The surface that the binder covers on its target, an alphaproteobacterial 2Fe-2S ferredoxin, is made mostly of loops, with a few helical residues, and mixes hydrophobic side chains with charged ones. The binder is a nanobody. All structures and outcomes here are computed by a structural model: plausible, but not verified by measurement.

Target sequence: MLRKIKVTFIINDEEERTVEAPIGLSILEIAHSNDLDLEGACEGSLACATCHVMLEEEFYNKLKKPTEAEEDMLDLAFGLTDTSRLGCQIILTEELDGIKVRLPSATRNIKL

Starting nanobody: EVQLVESGGGLVQAGGSLRLSCVASGIPSLSNYLAWYRQPPGNERDWVATIHGENTYYADSVKGRFTVSRDNAKNTLYLQMNSLEPEDTATYYCWDVGREIWGQGTLVTVSS

In silico complex, binder last:
Amino acid sequence: MLRKIKVTFIINDEEERTVEAPIGLSILEIAHSNDLDLEGACEGSLACATCHVMLEEEFYNKLKKPTEAEEDMLDLAFGLTDTSRLGCQIILTEELDGIKVRLPSATRNIKL
Amino acid sequence: EVQLVESGGGLVQAGGSLRLSCVASGIPSLSNYLAWYRQPPGNERDWVATIHGENTYYADSVKGRFTVSRDNAKNTLYLQMNSLEPEDTATYYCWDVGREIWGQGTLVTVSS
């Protein structure tokens, strides 16, 4: 049995869904395993920006800084905010318990 | 048949080092998203380390002592474990998260 934390997804700014998620997995993996509609066309390979998510500032500041590769790919995402990250790059740790992850209301699959 | 096979476990004295290997067969390569977990005797399976693309992540209990790495040419995931302590005694599992495949585990016993 894996250690788990609570992750809340905010969908279309209307619905919140809280799930228990194993630490060590990415937000993208957790969204897919819970049938949430977060695209991930490149399956986390940093070849697309379809797993774009937005975070609360508190949790955004707890994350490891994005790599240059993540930053470059994120620049292609629609609707960027100051707390935007790619969901495949957010690895869950115990300190992220209670994290809220906002899914953007519109996404574009920009494959390079 | 797709399999992950861990090796390199064994008995080691406290303060010693071991290098674990996880080899994939039945697929052309490991995915971009790999992790090590461990299950101490009588306890839950805990996260140890993750390698996702260029990024590595570690549980606090192993940070600075363990290093996760990969060799794509050999289709192999590694865990270098230094400064081992009796509390590191566990069965260590590799997980190809992207393909959702676990290995069979390799036992590490650290004696005082």

Residues are numbered sequentially along each chain, without an antibody numbering scheme. At the start, the binder's Tyr33 (CDR1) and Val97 (CDR3) lie against target Leu25 and Glu29. In CDR2, Asn55 hydrogen-bonds to target Gln89 and Tyr57 rests on target Ile91. Framework residues, including Trp47, cover the target's N-terminus, Ile23 and Gly24.

## Mutant 1: positions 52 and 59

The binder is changed by p.His52Leu + p.Ala59Val. What follows for binding is a large predicted enhancement. Both positions are in CDR2. His52 only grazes target Gly44 and Cys88, whereas leucine lies against Gln89 and Ile91. Valine reaches target Ile23, where alanine has no lasting contact. The binder repositions, bringing Asn55 against target Lys64 and releasing Tyr37 from Leu2 and Ile23. Better hydrophobic contact may explain the gain, though neither mutation is isolated. Both are carried forward.

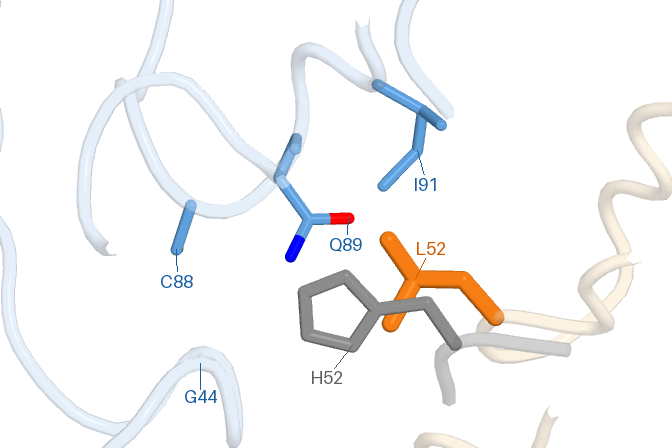
Close-up of p.His52Leu, with the old side chain gray, the new one orange, and target Gly44, Cys88, Gln89 and Ile91 blue. Here and below, any dashes link polar atoms that lie close in one sampled model; only those that persist from model to model count as bonds in the text.

## Mutant 2: position 57

When p.Tyr57His is introduced into the best design so far, predicted binding is weakened. Tyrosine spans target Lys64 and Ile91, but histidine keeps only Ile91. The binder moves, and Leu52 and Asn55 lose their contacts with Ile91 and Lys64, respectively. The smaller ring seems unable to bridge the two target residues, so Tyr57 stays.

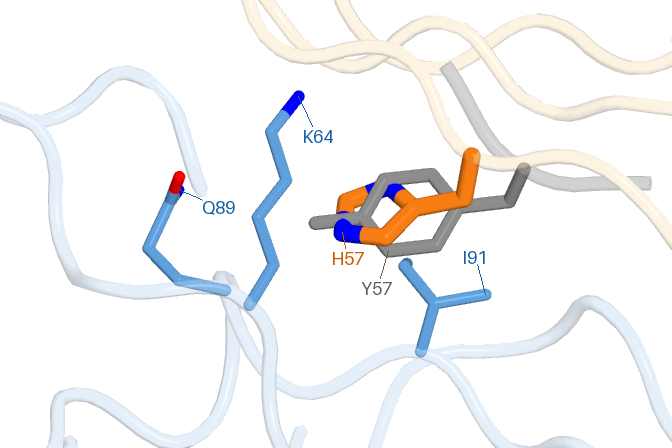
The p.Tyr57His mutation with target Lys64, Gln89 and Ile91.

## Mutant 3: position 55

Once p.Asn55Gly is in the sequence, affinity is expected to be lower. Asparagine leans on target Lys64, while glycine makes no persistent contact. The binder again settles differently, separating Leu52 from target Gln89. Losing the side chain, and perhaps loosening the loop, probably removes support for CDR2. Asn55 is retained.

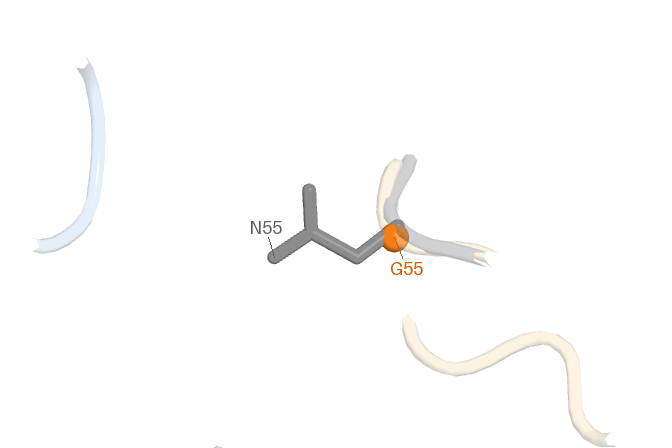
The p.Asn55Gly site, with the old binder laid onto the new pose and no target residue close enough to draw.

## Mutant 4: positions 33 and 56

The p.Tyr33Gln + p.Thr56Ile mutant shows poorer modelled binding. Tyr33 hydrogen-bonds to target Glu29 and touches Ile91, whereas glutamine merely brushes Ser26 and Glu29. In CDR2, the backbone hydrogen bond from Thr56 to target Lys64 gives way to a faint contact. Either loss could be responsible, and neither mutation is kept.

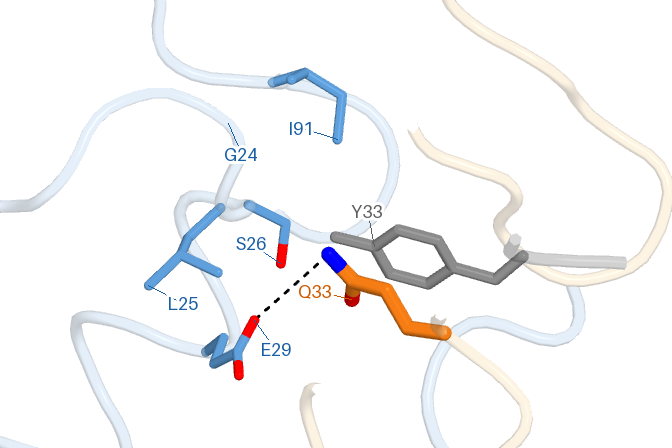
The p.Tyr33Gln mutation with target Gly24, Leu25, Ser26, Glu29 and Ile91.

## Mutant 5: positions 57 and 97

Versus the best design so far, the p.Tyr57Asp + p.Val97Ala mutant is predicted to be much the weaker binder. The model finds no reliable placement, so new contacts cannot be read. Val97 is only in marginal contact with target Glu29, while Tyr57 covers Lys64 and Ile91. Putting a short acid beside that isoleucine is the likelier cause, but the effects are not separated. Both mutations are dropped.

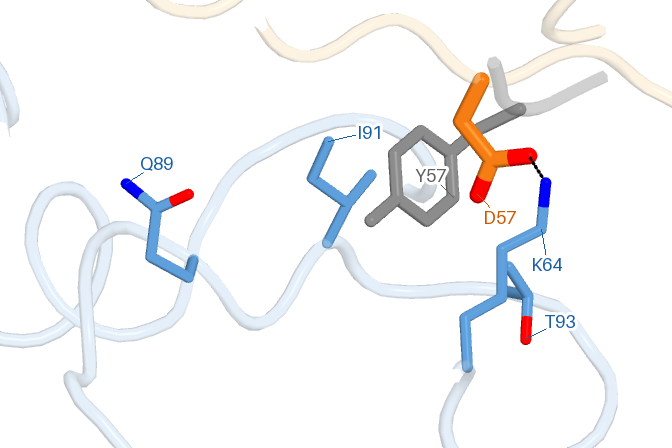
The p.Tyr57Asp mutation with target Lys64, Gln89, Ile91 and Thr93.

## Mutant 6: position 55

The binder is changed by p.Asn55Tyr. The predicted consequence is a severe impairment of binding. Asparagine sits against target Lys64, but with tyrosine no dependable complex emerges. A rigid ring may be too bulky beside this target loop, and the mutation is discarded.

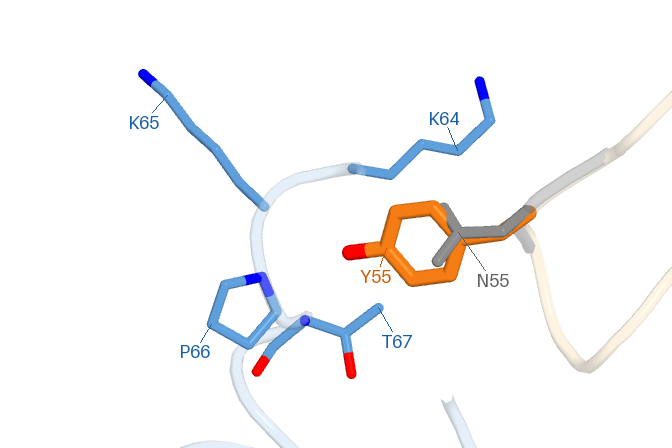
The p.Asn55Tyr mutant laid onto the earlier design's pose, with target Lys64, Lys65, Pro66 and Thr67.

## Mutant 7: position 52

When p.Leu52Trp is introduced, modelled binding is greatly weakened. Leucine fits against target Gln89 and Ile91, while the tryptophan mutant cannot be placed with confidence. Both residues are hydrophobic, which suggests that size or shape is the obstacle. Leu52 stays.

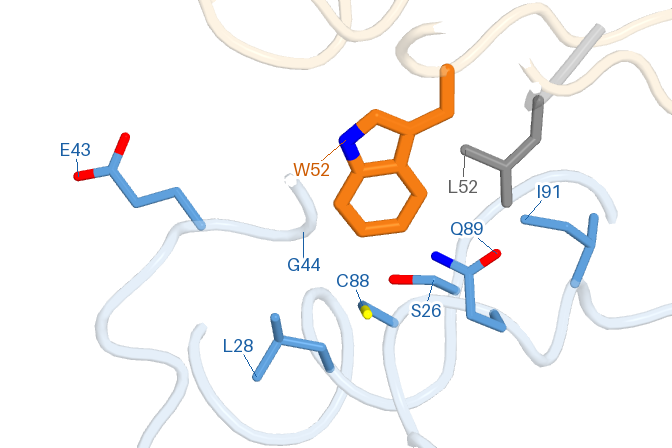
The p.Leu52Trp mutation with target Ser26, Leu28, Glu43, Gly44, Cys88, Gln89 and Ile91.

## Mutant 8: positions 33 and 55

Once p.Tyr33Asn + p.Asn55Gln is in the sequence, predicted affinity is about the same. Asn33 gives up the tyrosine's contacts with target Glu29 and Ile91. Gln55 trades contact with target Lys64 for a hydrogen bond to the Lys65 backbone and contact with Thr67. A gain at one site may offset a loss at the other, although neither is tested alone. The pair is not adopted.

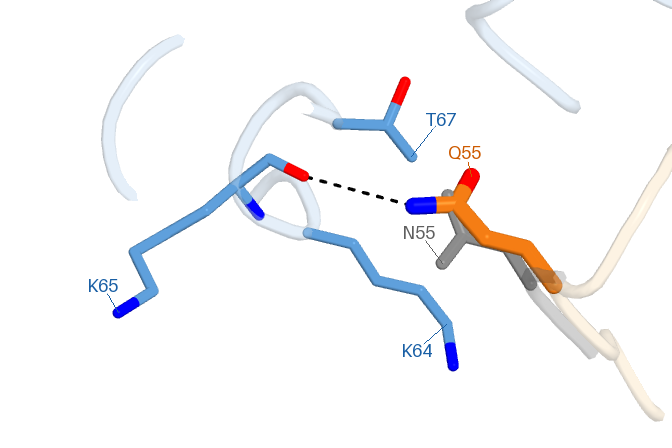
The p.Asn55Gln mutation with target Lys64, Lys65 and Thr67.

## Mutant 9: position 97

The p.Val97Thr mutant shows better predicted binding. Both side chains only skim target Glu29, so the contacts do not explain the gain. Threonine has nearly the shape of valine, and its hydroxyl may be better suited to an exposed position near a carboxylate. Thr97 joins the best design so far.

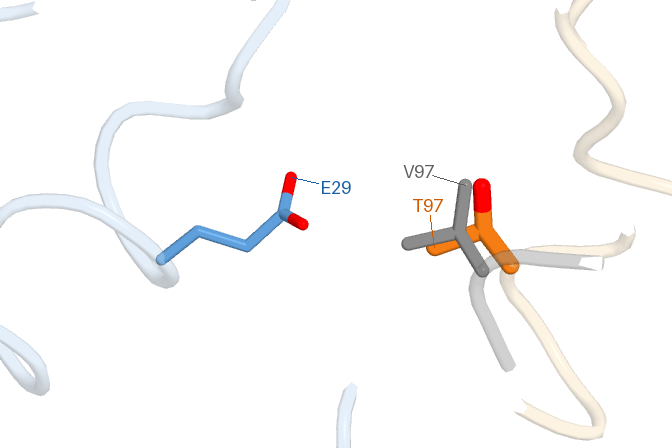
The p.Val97Thr mutation with target Glu29.

## Mutant 10: position 57

Versus the best design so far, the p.Tyr57Phe mutant is probably the weaker binder in the model. Tyrosine now touches target Lys64, Ile91 and Thr93, and phenylalanine retains only Ile91. Since only the hydroxyl is removed, it appears to give the ring the reach or orientation needed to meet the two polar neighbours. Tyrosine is kept.

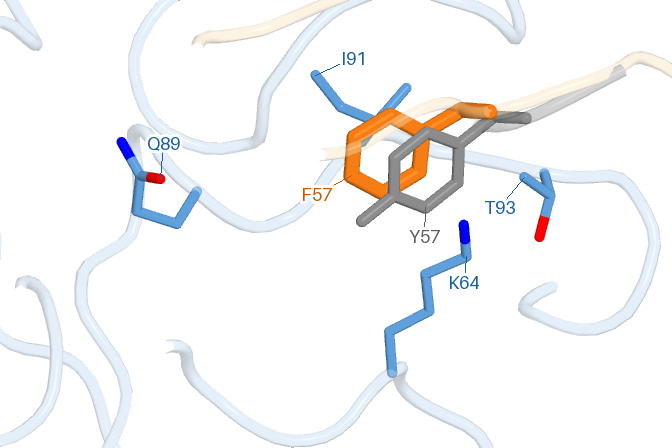
The p.Tyr57Phe mutation with target Lys64, Gln89, Ile91 and Thr93.

## Mutant 11: positions 52 and 57

The binder is changed by p.Leu52Gln + p.Tyr57Ile. A large impairment of binding is predicted to follow. Gln52 hydrogen-bonds to the backbone of target Cys88 but abandons Gln89 and Ile91, and Ile57 holds only Ile91. The binder's Tyr33 also loses its hydrogen bond to Glu29, and Val59 leaves Ile23. The new polar contact seems a poor exchange for so much lost packing, though the blame cannot be apportioned. Neither mutation is retained.

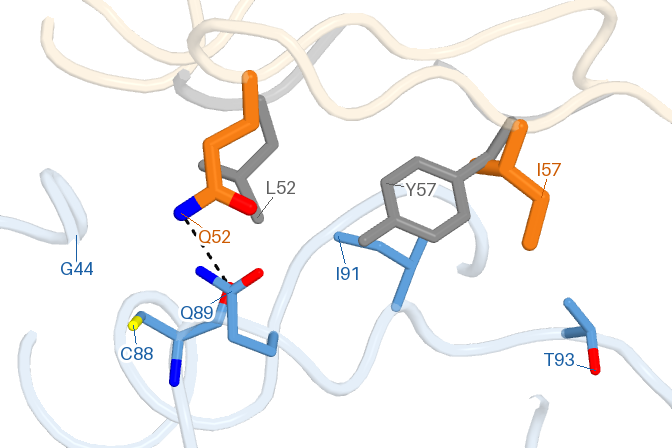
The p.Leu52Gln + p.Tyr57Ile mutations, with the old binder laid onto the new pose beside target Gly44, Cys88, Gln89, Ile91 and Thr93.

## Mutant 12: position 33

When p.Tyr33Arg is introduced into the best design so far, predicted binding is improved. Arginine replaces the tyrosine's hydrogen bond to target Glu29 with a salt bridge, keeps the contact with Ile91, and adds a hydrogen bond to the Gly24 backbone. The binder's Asn55 also gains a hydrogen bond to the backbone of target Lys65. A long side chain ending in a charged, multiple hydrogen-bond donor seems well matched to this mixed patch. Arg33 is carried forward.

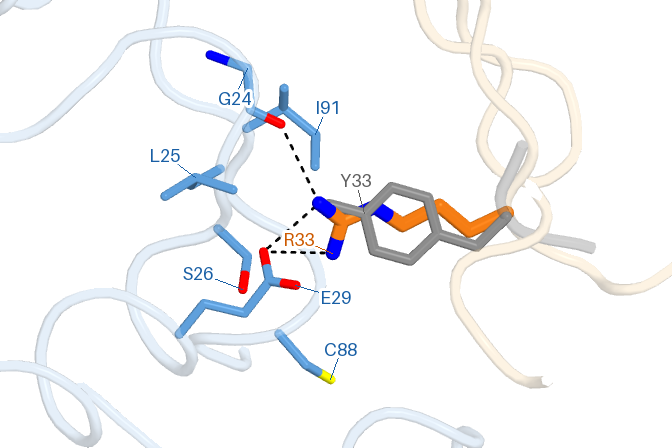
The p.Tyr33Arg mutation with target Gly24, Leu25, Ser26, Glu29, Cys88 and Ile91.

## Mutant 13: positions 34 and 59

Once p.Leu34Val + p.Val59Ala is in the sequence, affinity is expected to be essentially unchanged. Position 34, in CDR1, does not engage the target with either residue. Ala59 only grazes target Ile23 and Glu94, and the hydrogen bond from Asn55 to target Lys65 is lost. Tolerance of alanine hints that Leu52 contributes more than Val59 to the first mutant's gain. The design remains as it is.

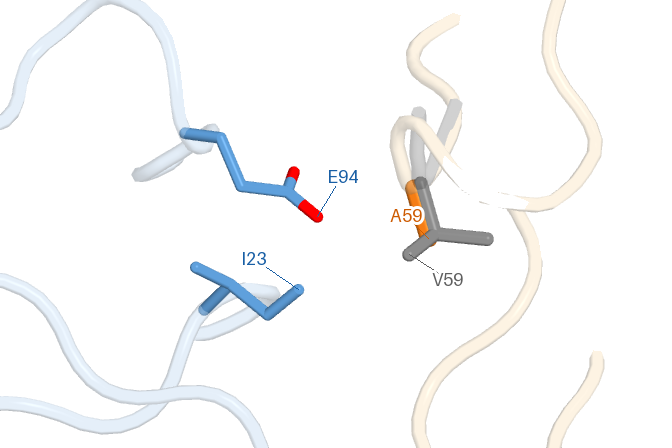
The p.Val59Ala mutation with target Ile23 and Glu94.

## Mutant 14: position 100

The p.Glu100Asp mutant shows no real change in modelled binding. This CDR3 position lies near the like charge of target Glu29 in the starting design, but now neither acid makes a sustained contact. The binder's Trp95 picks up a contact with target Leu25 without evident benefit, and Glu100 stays.

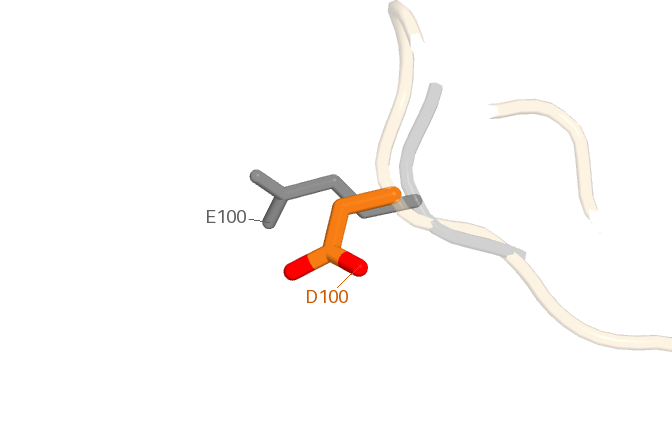
The p.Glu100Asp mutation, with no target residue close enough to draw.

## Mutant 15: position 59

Versus the best design so far, the p.Val59Thr mutant is predicted to be about as good a binder. Threonine exchanges the valine's contact with target Ile23 for a hydrogen bond to Glu94. Lying between a hydrophobic and an acidic residue, this position apparently accepts either chemistry. Val59 is retained.

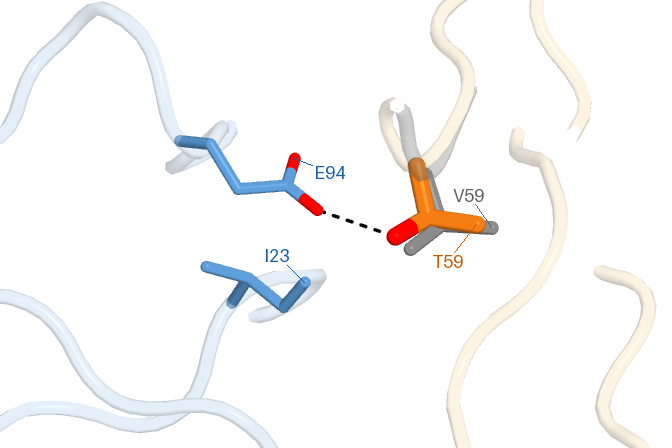
The p.Val59Thr mutation with target Ile23 and Glu94.

## Mutant 16: position 55

The binder is changed by p.Asn55Thr. What follows for binding is a predicted impairment. Threonine still touches target Lys64 but lacks the hydrogen bond to the Lys65 backbone. Both asparagine and glutamine can form that bond, which suggests that an amide reaches where the shorter, branched side chain does not. Asn55 stays.

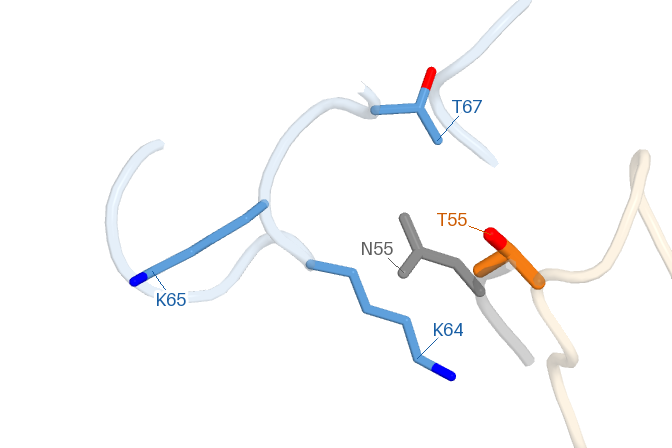
The p.Asn55Thr mutation with target Lys64, Lys65 and Thr67.

## Mutant 17: position 33

When p.Arg33Lys is introduced, computed binding is weakened. Lysine preserves the salt bridge with target Glu29 but loses the Gly24 hydrogen bond and the Ile91 contact. Charge alone thus seems insufficient, and the broad guanidinium group probably lets arginine serve several partners at once. Arg33 is kept.

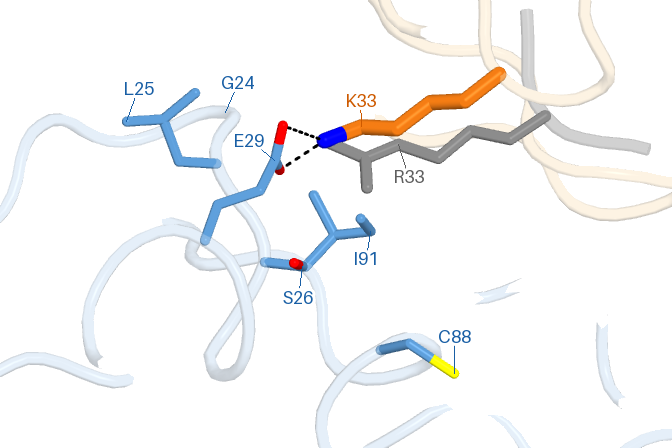
The p.Arg33Lys mutation with target Gly24, Leu25, Ser26, Glu29, Cys88 and Ile91.

## What the target asks of a binder

The best design overall is mutant 12, which carries p.Tyr33Arg + p.His52Leu + p.Ala59Val + p.Val97Thr. Its interface is modelled with confidence, and it is predicted to bind far better than the starting nanobody.

Final sequence: EVQLVESGGGLVQAGGSLRLSCVASGIPSLSNRLAWYRQPPGNERDWVATILGENTYYVDSVKGRFTVSRDNAKNTLYLQMNSLEPEDTATYYCWDTGREIWGQGTLVTVSS

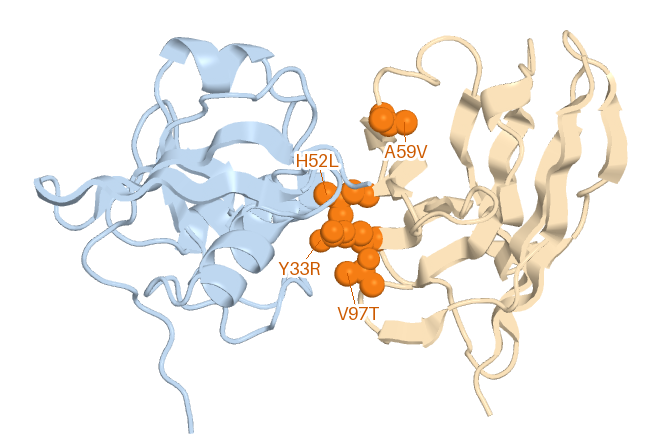
The final complex, with the target pale blue, the binder pale orange, and side chains that differ from the start as orange spheres.

The predictions favor a binder that surrounds target Ile91 with three side chains. Arginine at 33 also engages target Glu29 and the Gly24 backbone, a medium-sized hydrophobic leucine at 52 also meets Gln89, and tyrosine at 57 extends to Lys64 and Thr93. A small amide at 55 and the backbone of Thr56 hold the target's Lys64–Lys65 loop, while framework Trp47 covers Ile23, Gly24 and Thr93. At the margin, threonine is preferred to valine at 97, position 59 tolerates several small residues, and conservative changes at 34 and 100 appear to matter little.

The predictions argue most strongly against bulky aromatics at 52 and 55. They also disfavor glycine or threonine at 55, lysine in place of Arg33, and every tested replacement of Tyr57, even phenylalanine.